The target is a PqqD family protein from Sphingomonadaceae, with this sequence: MTNKFQRADGVFDAPLYEATVLLSVETSRYHELNDVGARVWALLDVPKSSDELVAILAAEFEVTPEDCRADIDMFLASLRHRKLIREL

The starting nanobody, numbered sequentially along its chain, is: QVQLQESGGGLVQSGGSLRLSCAASRNALRNLDVGWYRQAPGNQRELVASITKDGSTNYVDSVKGRFTISRDIAENTVYLQMNSLNPEDTAVYYCKGTLSLVVRILDYWGKGTQVTVSS

Predicted complex (target, then binder):
């Protein structure tokens, strides 16, 4: 089963200095992303699976697909737990 | 994946100079914070100098004014210019690259190059 992820409704992004900040209207919380996290968030402007994200990021940052997948899976789990993304 | 290879070590007399090179694989350097470390026999490995991926440099006090870290992104290489060397600089010098992903931080070490400064 191919699971895609998308940004949750009511989540806004904004630049803050050299970082990107996500604000959730639902939770009234904000979360700072580093440049790699901001790149993932940008890629989720349309729904994507973890496999799609891994393929793009492993090439961009010259890491093994295994290391990239571990990082992406942990990040997506964190974003889902914080209700910043949802699984389709 | 990222690989690092040091070169440029050797034997030099006190007061002399050496330039160390740390070559990164493919185009990896642009994403790395890089540090030079050294380890003399019986001591812990210690930071000597570092350069962030945005170009900011840092030096420990014992090498300030004598050592210069620099990089050439096009050559995918970081350099450590070591001037006014003294016997206390004798050590194996290691290059370390740090890649910060979203959650994980990945460190890559070179195998080291020996620097020996004779009196």
């Amino acid at each position: 089963m191919t699971n895609k992820f998308q940004r949750a409704d009511g989540v806004f992004d904004a630049p803050l200095y050299e970082a990107t900040v996500l604000l959730s209207v639902e939770t009234s919380r904000y979360h700072e992303l580093n440049d790699v996290g901001a790149r993932v968030w940008a890629l989720l402007d349309v729904p994507k699976s973890s496999d799609e994200l891994v393929a793009i990021l492993a090439a961009e940052f010259e890491v093994t697909p295994e290391d990239c997948r571990a990082d992406i899976d942990m990040f997506l789990a964190s974003l889902r737990h914080r209700k910043l993304i949802r699984e389709l | 994946q990222v690989q690092l290879q040091e070169s440029g070590g050797g034997l030099v007399q006190s007061g002399g100079s050496l330039r160390l090179s740390c070559a990164a694989s493919r185009n990896a350097l642009r994403n790395l914070d890089v540090g030079w470390y050294r380890q003399a026999p019986g001591n812990q490995r210690e930071l000597v100098a570092s350069i962030t991926k945005d170009g900011s440099t840092n030096y420990v006090d014992s090498v300030k004014g004598r050592f210069t870290i620099s990089r050439d992104i096009a050559e995918n290489t970081v350099y450590l210019q070591m001037n006014s060397l003294n016997p206390e600089d004798t050590a194996v010098y290691y290059c370390k690259g740090t890649l910060s992903l979203v959650v994980r931080i990945l460190d890559y070490w070179g195998k080291g190059t020996q620097v020996t400064v004779s009196s």

Every structure and binding effect here comes from computation, with nothing measured.

The first candidate changes the nanobody's asparagine 27 to serine, alanine 28 to leucine and asparagine 31 to serine in CDR1, and valine 102 to tyrosine in CDR3. The modelled interaction gets much weaker, with no reliable placement on the target. The original CDR1 residues meet the target's Glu62 and Phe61, while Val102 rests against its Val36, Gly37 and Phe75. Tyrosine may be too bulky there, though any of the mutations could contribute.

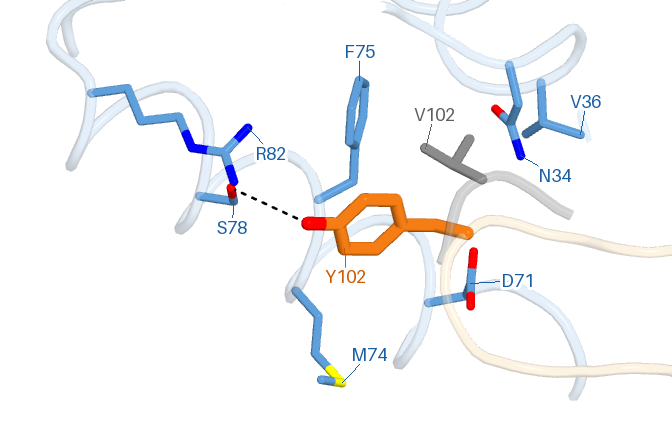
Valine 102 to tyrosine near target Val36, Asp71 and Phe75, with the old side chain gray, the new one orange and target residues blue. Dashes in these pictures mark polar contacts in a single prediction; the text follows the consensus of the predictions, so the two can differ.

The starting design remains the template, the best so far, on which each candidate is built. Changing arginine 26 to alanine and leucine 99 to proline is predicted to be very damaging, and the pose becomes uncertain. Alanine cannot keep Arg26's salt bridge to the target's Glu62. Leu99 only grazes the target, but proline restricts the backbone and could distort CDR3.

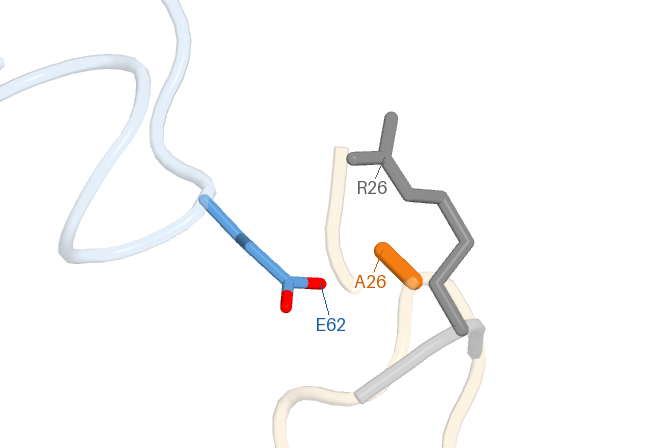
Arginine 26 to alanine beside target Glu62, overlaid on the template's pose.

Next come asparagine 31 to phenylalanine, leucine 101 to histidine, arginine 104 to asparagine and leucine 106 to arginine. The calculation strongly disfavors the set and finds no convincing complex. In the template, Leu101 lies against the target's Asp71, and Arg104 forms a salt bridge with its Asp67 and hydrogen bonds to both aspartates. Short, neutral asparagine would give up that charge pairing.

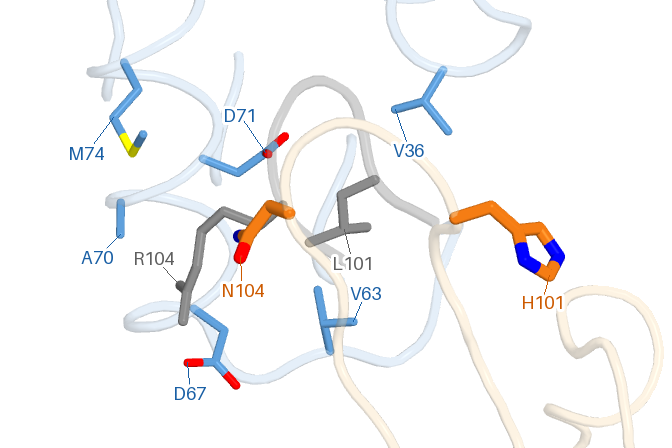
Arginine 104 to asparagine and leucine 101 to histidine, overlaid on the template's pose near target Val36, Asp67 and Asp71.

Taking just arginine 104 to asparagine and leucine 106 to arginine also comes out far behind in the prediction. This pair is enough to unsettle the pose. A positive charge at 106, which brushes the target's Val63 and Asp67, apparently cannot stand in for the one at 104, or causes trouble of its own.

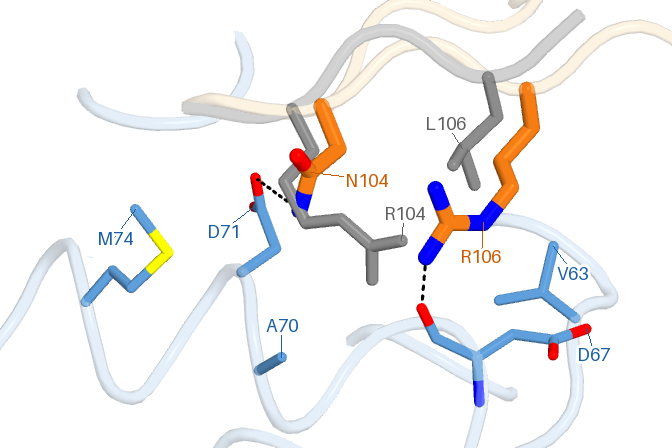
Arginine 104 to asparagine and leucine 106 to arginine near target Val63, Asp67 and Asp71.

Another candidate combines asparagine 31 to methionine, leucine 101 to tryptophan, valine 102 to glycine and valine 103 to asparagine. Predicted binding falls sharply, leaving no dependable pose. Glycine removes the side chain that covers the target's Val36 and Phe75, and asparagine puts a polar group where Val103 meets its Met74. Both plausibly cost hydrophobic contact.

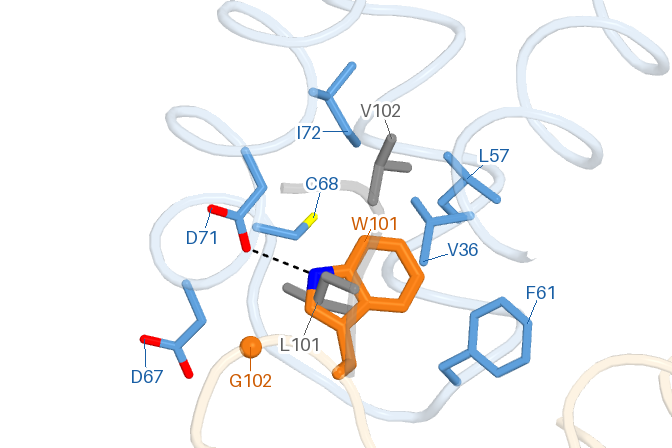
Leucine 101 to tryptophan and valine 102 to glycine among target Val36, Leu57, Phe61 and Asp71.

Asparagine 31 to isoleucine with leucine 101 to tryptophan is heavily disfavored by the calculation. The complex is unresolved even with both CDR3 valines intact. Tryptophan's double ring may not fit where Leu101 meets the target's Asp71, or isoleucine may disturb the nanobody's contact with target Phe61.

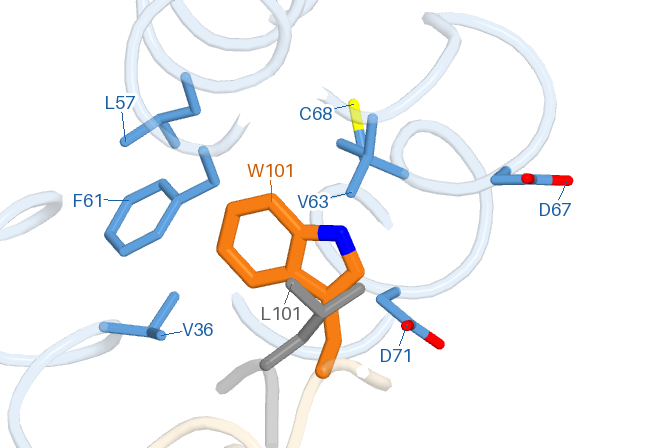
Leucine 101 to tryptophan near target Val36, Leu57, Phe61 and Asp71.

With valine 102 to leucine and leucine 106 to phenylalanine, the modelled interaction gets much stronger. Leu102 keeps valine's contacts with the target's Val36 and Phe75 and its backbone hydrogen bond to Asp71. It leaves Gly37 but reaches Val40 and Ile72, suggesting that the longer side chain better fills a hydrophobic pocket between the helices.

Phe106 settles against the target's Asp67, and the nanobody's Leu101 now touches target Phe61 and Val63, although Arg104 loses its salt bridge to Asp67. The two mutations share the credit, and this candidate becomes the template.

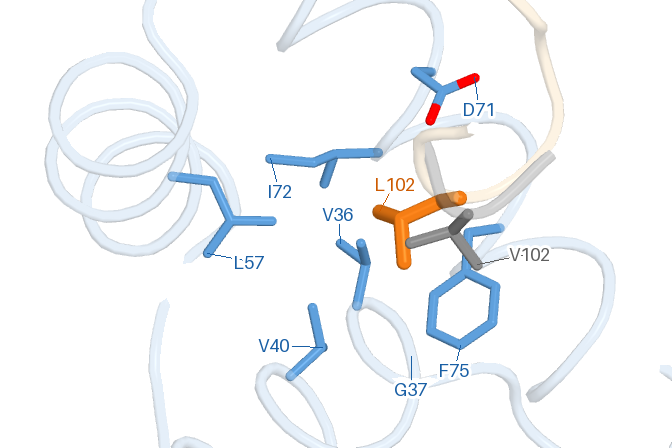
Valine 102 to leucine among target Val36, Val40, Ile72 and Phe75.

Changing arginine 26 to tyrosine and leucine 102 to glutamate is predicted to diminish binding drastically, and no trustworthy pose emerges. Arg26 lies along the target's Glu62 in this template. The likelier problem is glutamate, which would bury a negative charge in Leu102's oily pocket, close to the target's own Asp71.

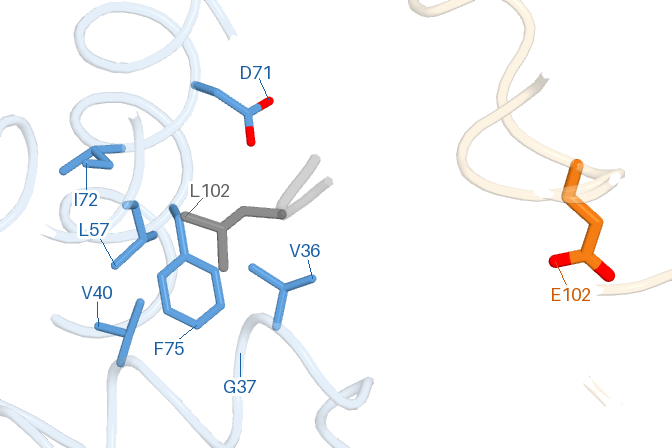
Leucine 102 to glutamate, overlaid on the template's pose near target Val40, Asp71, Ile72 and Phe75.

The next candidate carries aspartate 54 to asparagine in CDR2, plus leucine 102 to lysine, arginine 104 to serine and tyrosine 108 to proline. It lands far behind in the prediction, without a settled position on the target. A positive charge probably suits Leu102's pocket no better than a negative one. Serine also forfeits the salt bridge that Arg104 now makes with the target's Asp71.

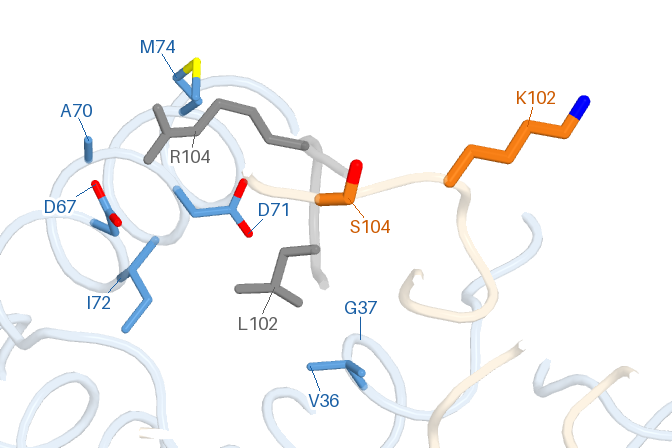
Leucine 102 to lysine and arginine 104 to serine, overlaid on the template's pose near target Val36, Asp67 and Asp71.

Serine 100 to asparagine together with leucine 101 to phenylalanine is predicted to be advantageous. Phe101 keeps leucine's backbone hydrogen bond to the target's Asn34 and its contacts with Val36, Phe61, Val63 and Asp71, and extends to Leu57 and Cys68. Nearby, Arg104 regains its salt bridge to target Asp67, and Phe106 picks up target Val63.

Position 100 only skims the target before and after, so the likely source of the gain is the single aromatic ring filling a largely nonpolar hollow. Both mutations go into the template.

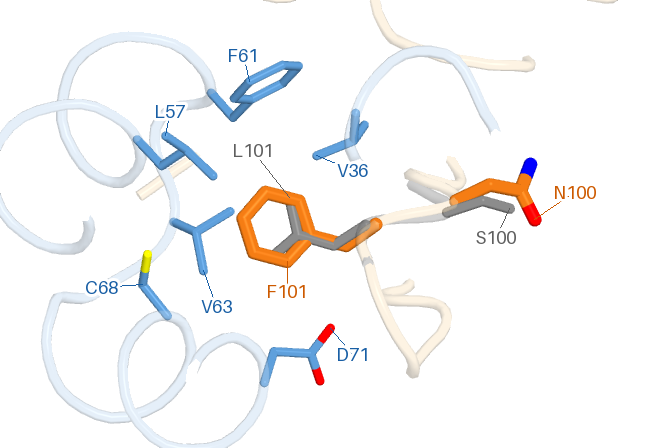
Leucine 101 to phenylalanine and serine 100 to asparagine, with target Val36, Leu57, Phe61 and Cys68.

Asparagine 27 to lysine and aspartate 54 to asparagine are predicted to be tolerated, with essentially no change. Position 27 stays in glancing contact with the target's Glu62. Asn54 removes a negative charge near the target's Glu18, but makes only faint contact with it. Neither mutation is kept.

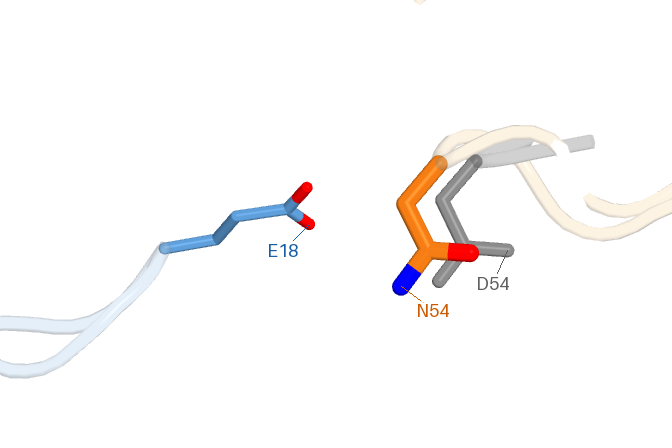
Aspartate 54 to asparagine beside target Glu18.

Aspartate 54 to asparagine returns alongside leucine 29 to isoleucine, asparagine 100 to phenylalanine and isoleucine 105 to threonine. This combination is predicted to boost binding. Asn54 now sits against the target's Glu18 and hydrogen bonds to it, replacing a repulsion between like charges. Positions 29 and 105 make no lasting target contact, and 100 remains peripheral.

The new bond is an appealing explanation, but Asn54 brought no net gain in the previous candidate, so the other mutations may help indirectly. All four join the template.

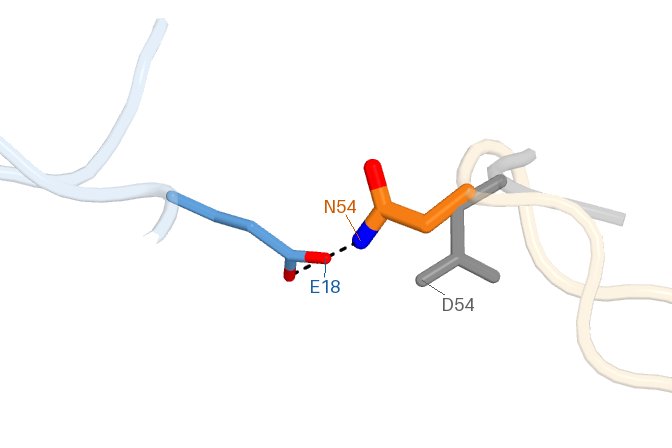
Aspartate 54 to asparagine with the target's Glu18.

When leucine 99 goes to histidine and arginine 104 to asparagine, the modelled interaction becomes far weaker and its geometry unreliable. Leu99 now leans on the target's Phe61, and Arg104 pairs with both its Asp67 and Asp71. The mutations make a hydrophobic contact more polar and remove the charge facing this acidic helix, and either could matter.

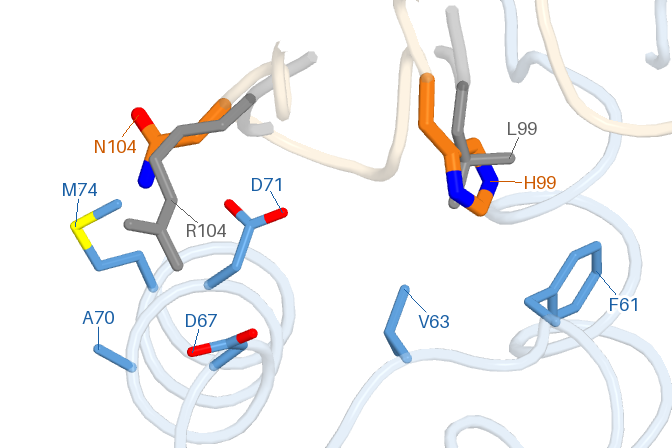
Arginine 104 to asparagine and leucine 99 to histidine near target Phe61, Asp67 and Asp71.

Phenylalanine 101 to lysine with leucine 102 to tryptophan is predicted to be severely damaging. No credible pose remains. Lysine brings charge to the hollow lined by the target's Leu57, Phe61 and Val63, while tryptophan probably overfills the neighboring pocket at its Val40 and Ile72.

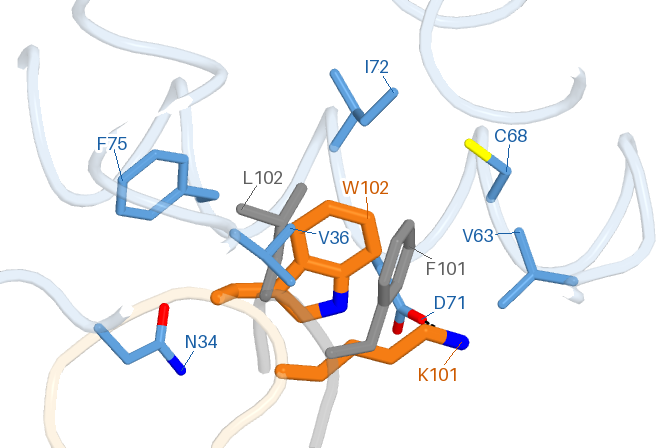
Leucine 102 to tryptophan and phenylalanine 101 to lysine near target Val36, Val63, Ile72 and Phe75.

The following candidate changes asparagine 27 to histidine, alanine 28 to asparagine, leucine 102 to phenylalanine and arginine 104 to tyrosine. It is strongly disfavored, and the calculation cannot place it with any certainty. The CDR1 mutations border the target's Glu62, and tyrosine cannot reproduce Arg104's salt bridges. Phenylalanine, though hydrophobic, may be too broad and rigid for Leu102's pocket.

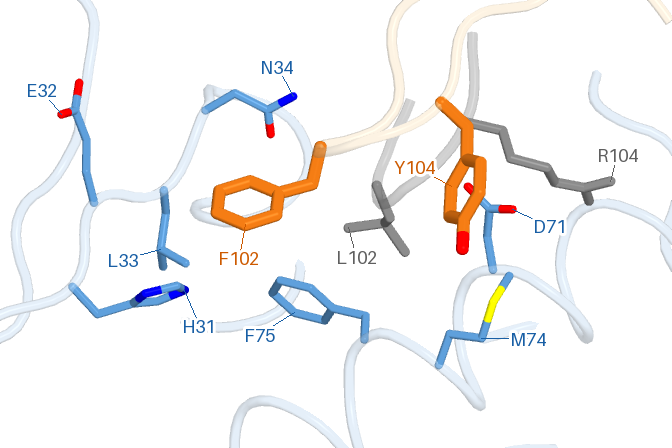
Leucine 102 to phenylalanine and arginine 104 to tyrosine, overlaid on the template's pose near target Asn34, Asp71, Met74 and Phe75.

Alanine 28 to lysine and leucine 99 to valine are predicted to diminish binding greatly. Lys28, like alanine, hardly meets the target's Glu62, while the shorter Val99 touches target Val63 instead of Phe61. The nanobody's Asn31 also leaves Phe61, and its framework residues Val2 and Ser25 lose their hydrogen bonds to Glu62. Phe101 gains target Ile72 and Leu102 a backbone bond to target Asp71, but these apparently do not offset the loosened edge of the interface.

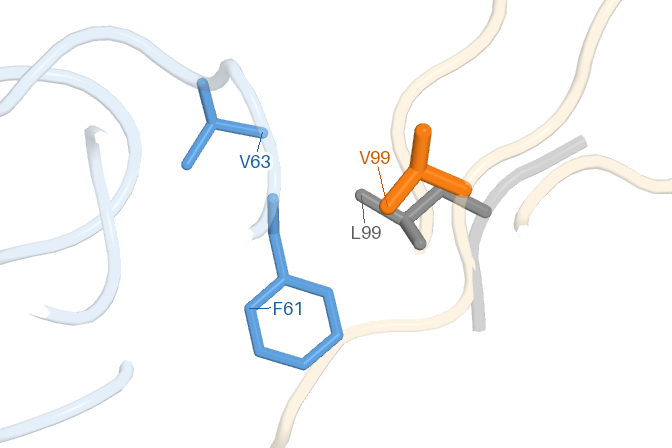
Leucine 99 to valine beside target Phe61 and Val63.

Asparagine 31 to arginine with valine 103 to alanine comes out behind in the prediction. Arg31 stays against the target's Phe61 and adds a hydrogen bond to its Glu60 backbone. Ala103 keeps the backbone bond to target Asp71 but loses valine's close fit against that residue, Met74 and Phe75.

The neighbors shift too: Phe101 trades target Val63 for Ile72, and Leu102 gains a backbone bond to Asp71 while slipping away from Val40 and Leu57. The lost hydrophobic contact seems to outweigh the new hydrogen bonds.

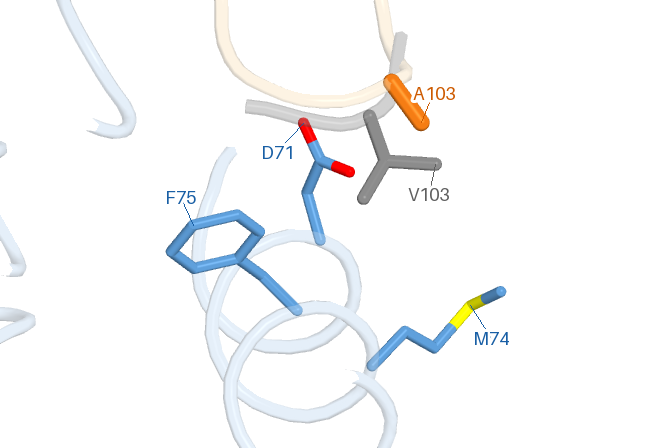
Valine 103 to alanine beside target Asp71, Met74 and Phe75.

Changing phenylalanine 101 to valine and leucine 102 to tryptophan makes the modelled interaction much weaker, with no well-defined complex. Both positions stay hydrophobic, so shape is the likely issue. Valine is probably too short to reach the target's Leu57 and Cys68, and tryptophan too large for the space leucine occupies.

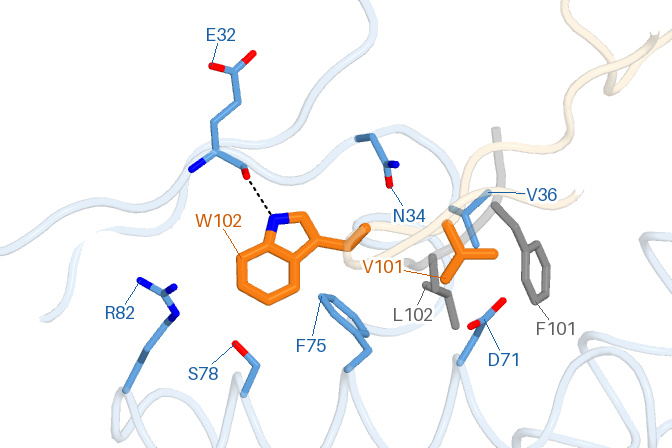
Leucine 102 to tryptophan and phenylalanine 101 to valine near target Val36, Asp71 and Phe75.

The best design overall is the standing template, which has a confidently modelled interface and is predicted to bind far better than the start. It carries leucine 29 to isoleucine, aspartate 54 to asparagine, serine 100 to phenylalanine, leucine 101 to phenylalanine, valine 102 to leucine, isoleucine 105 to threonine and leucine 106 to phenylalanine.

Its sequence is: QVQLQESGGGLVQSGGSLRLSCAASRNAIRNLDVGWYRQAPGNQRELVASITKNGSTNYVDSVKGRFTISRDIAENTVYLQMNSLNPEDTAVYYCKGTLFFLVRTFDYWGKGTQVTVSS

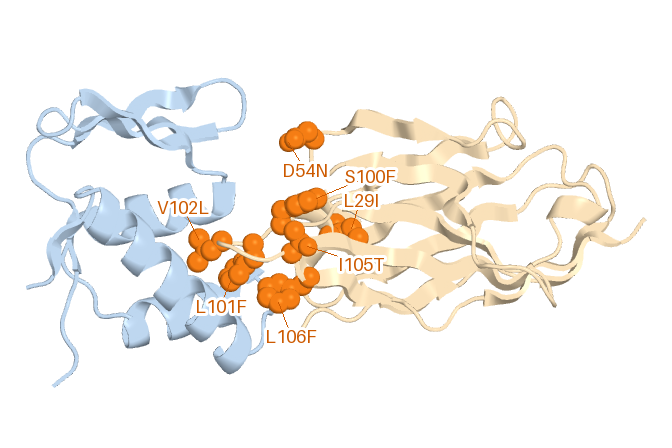
The final complex, with the target pale blue, the nanobody pale orange and side chains that differ from the start as orange spheres.

The predictions favor a CDR3 that fits closely into the hydrophobic surface around the target's Val36, Leu57, Phe61, Ile72 and Phe75. On the nanobody, that means phenylalanine at 101, leucine at 102 and valine at 103, supported by Leu99 and Phe106, with backbone hydrogen bonds to the target's Asn34 and Asp71. Arginine at 104 supplies the reach and charge to pair with target Asp67 and Asp71. Around this core, the favored design holds target Glu62 with CDR1 and framework residues, pairs Lys53 with target Asp35, and offers neutral Asn54 to target Glu18.

The calculations argue against charge at 101 or 102, tryptophan at either, aromatic rings at 102, smaller side chains at 99 or 101 to 103, and replacing Arg104. Because the mutations all came in groups, these are patterns across candidates rather than verdicts on single residues.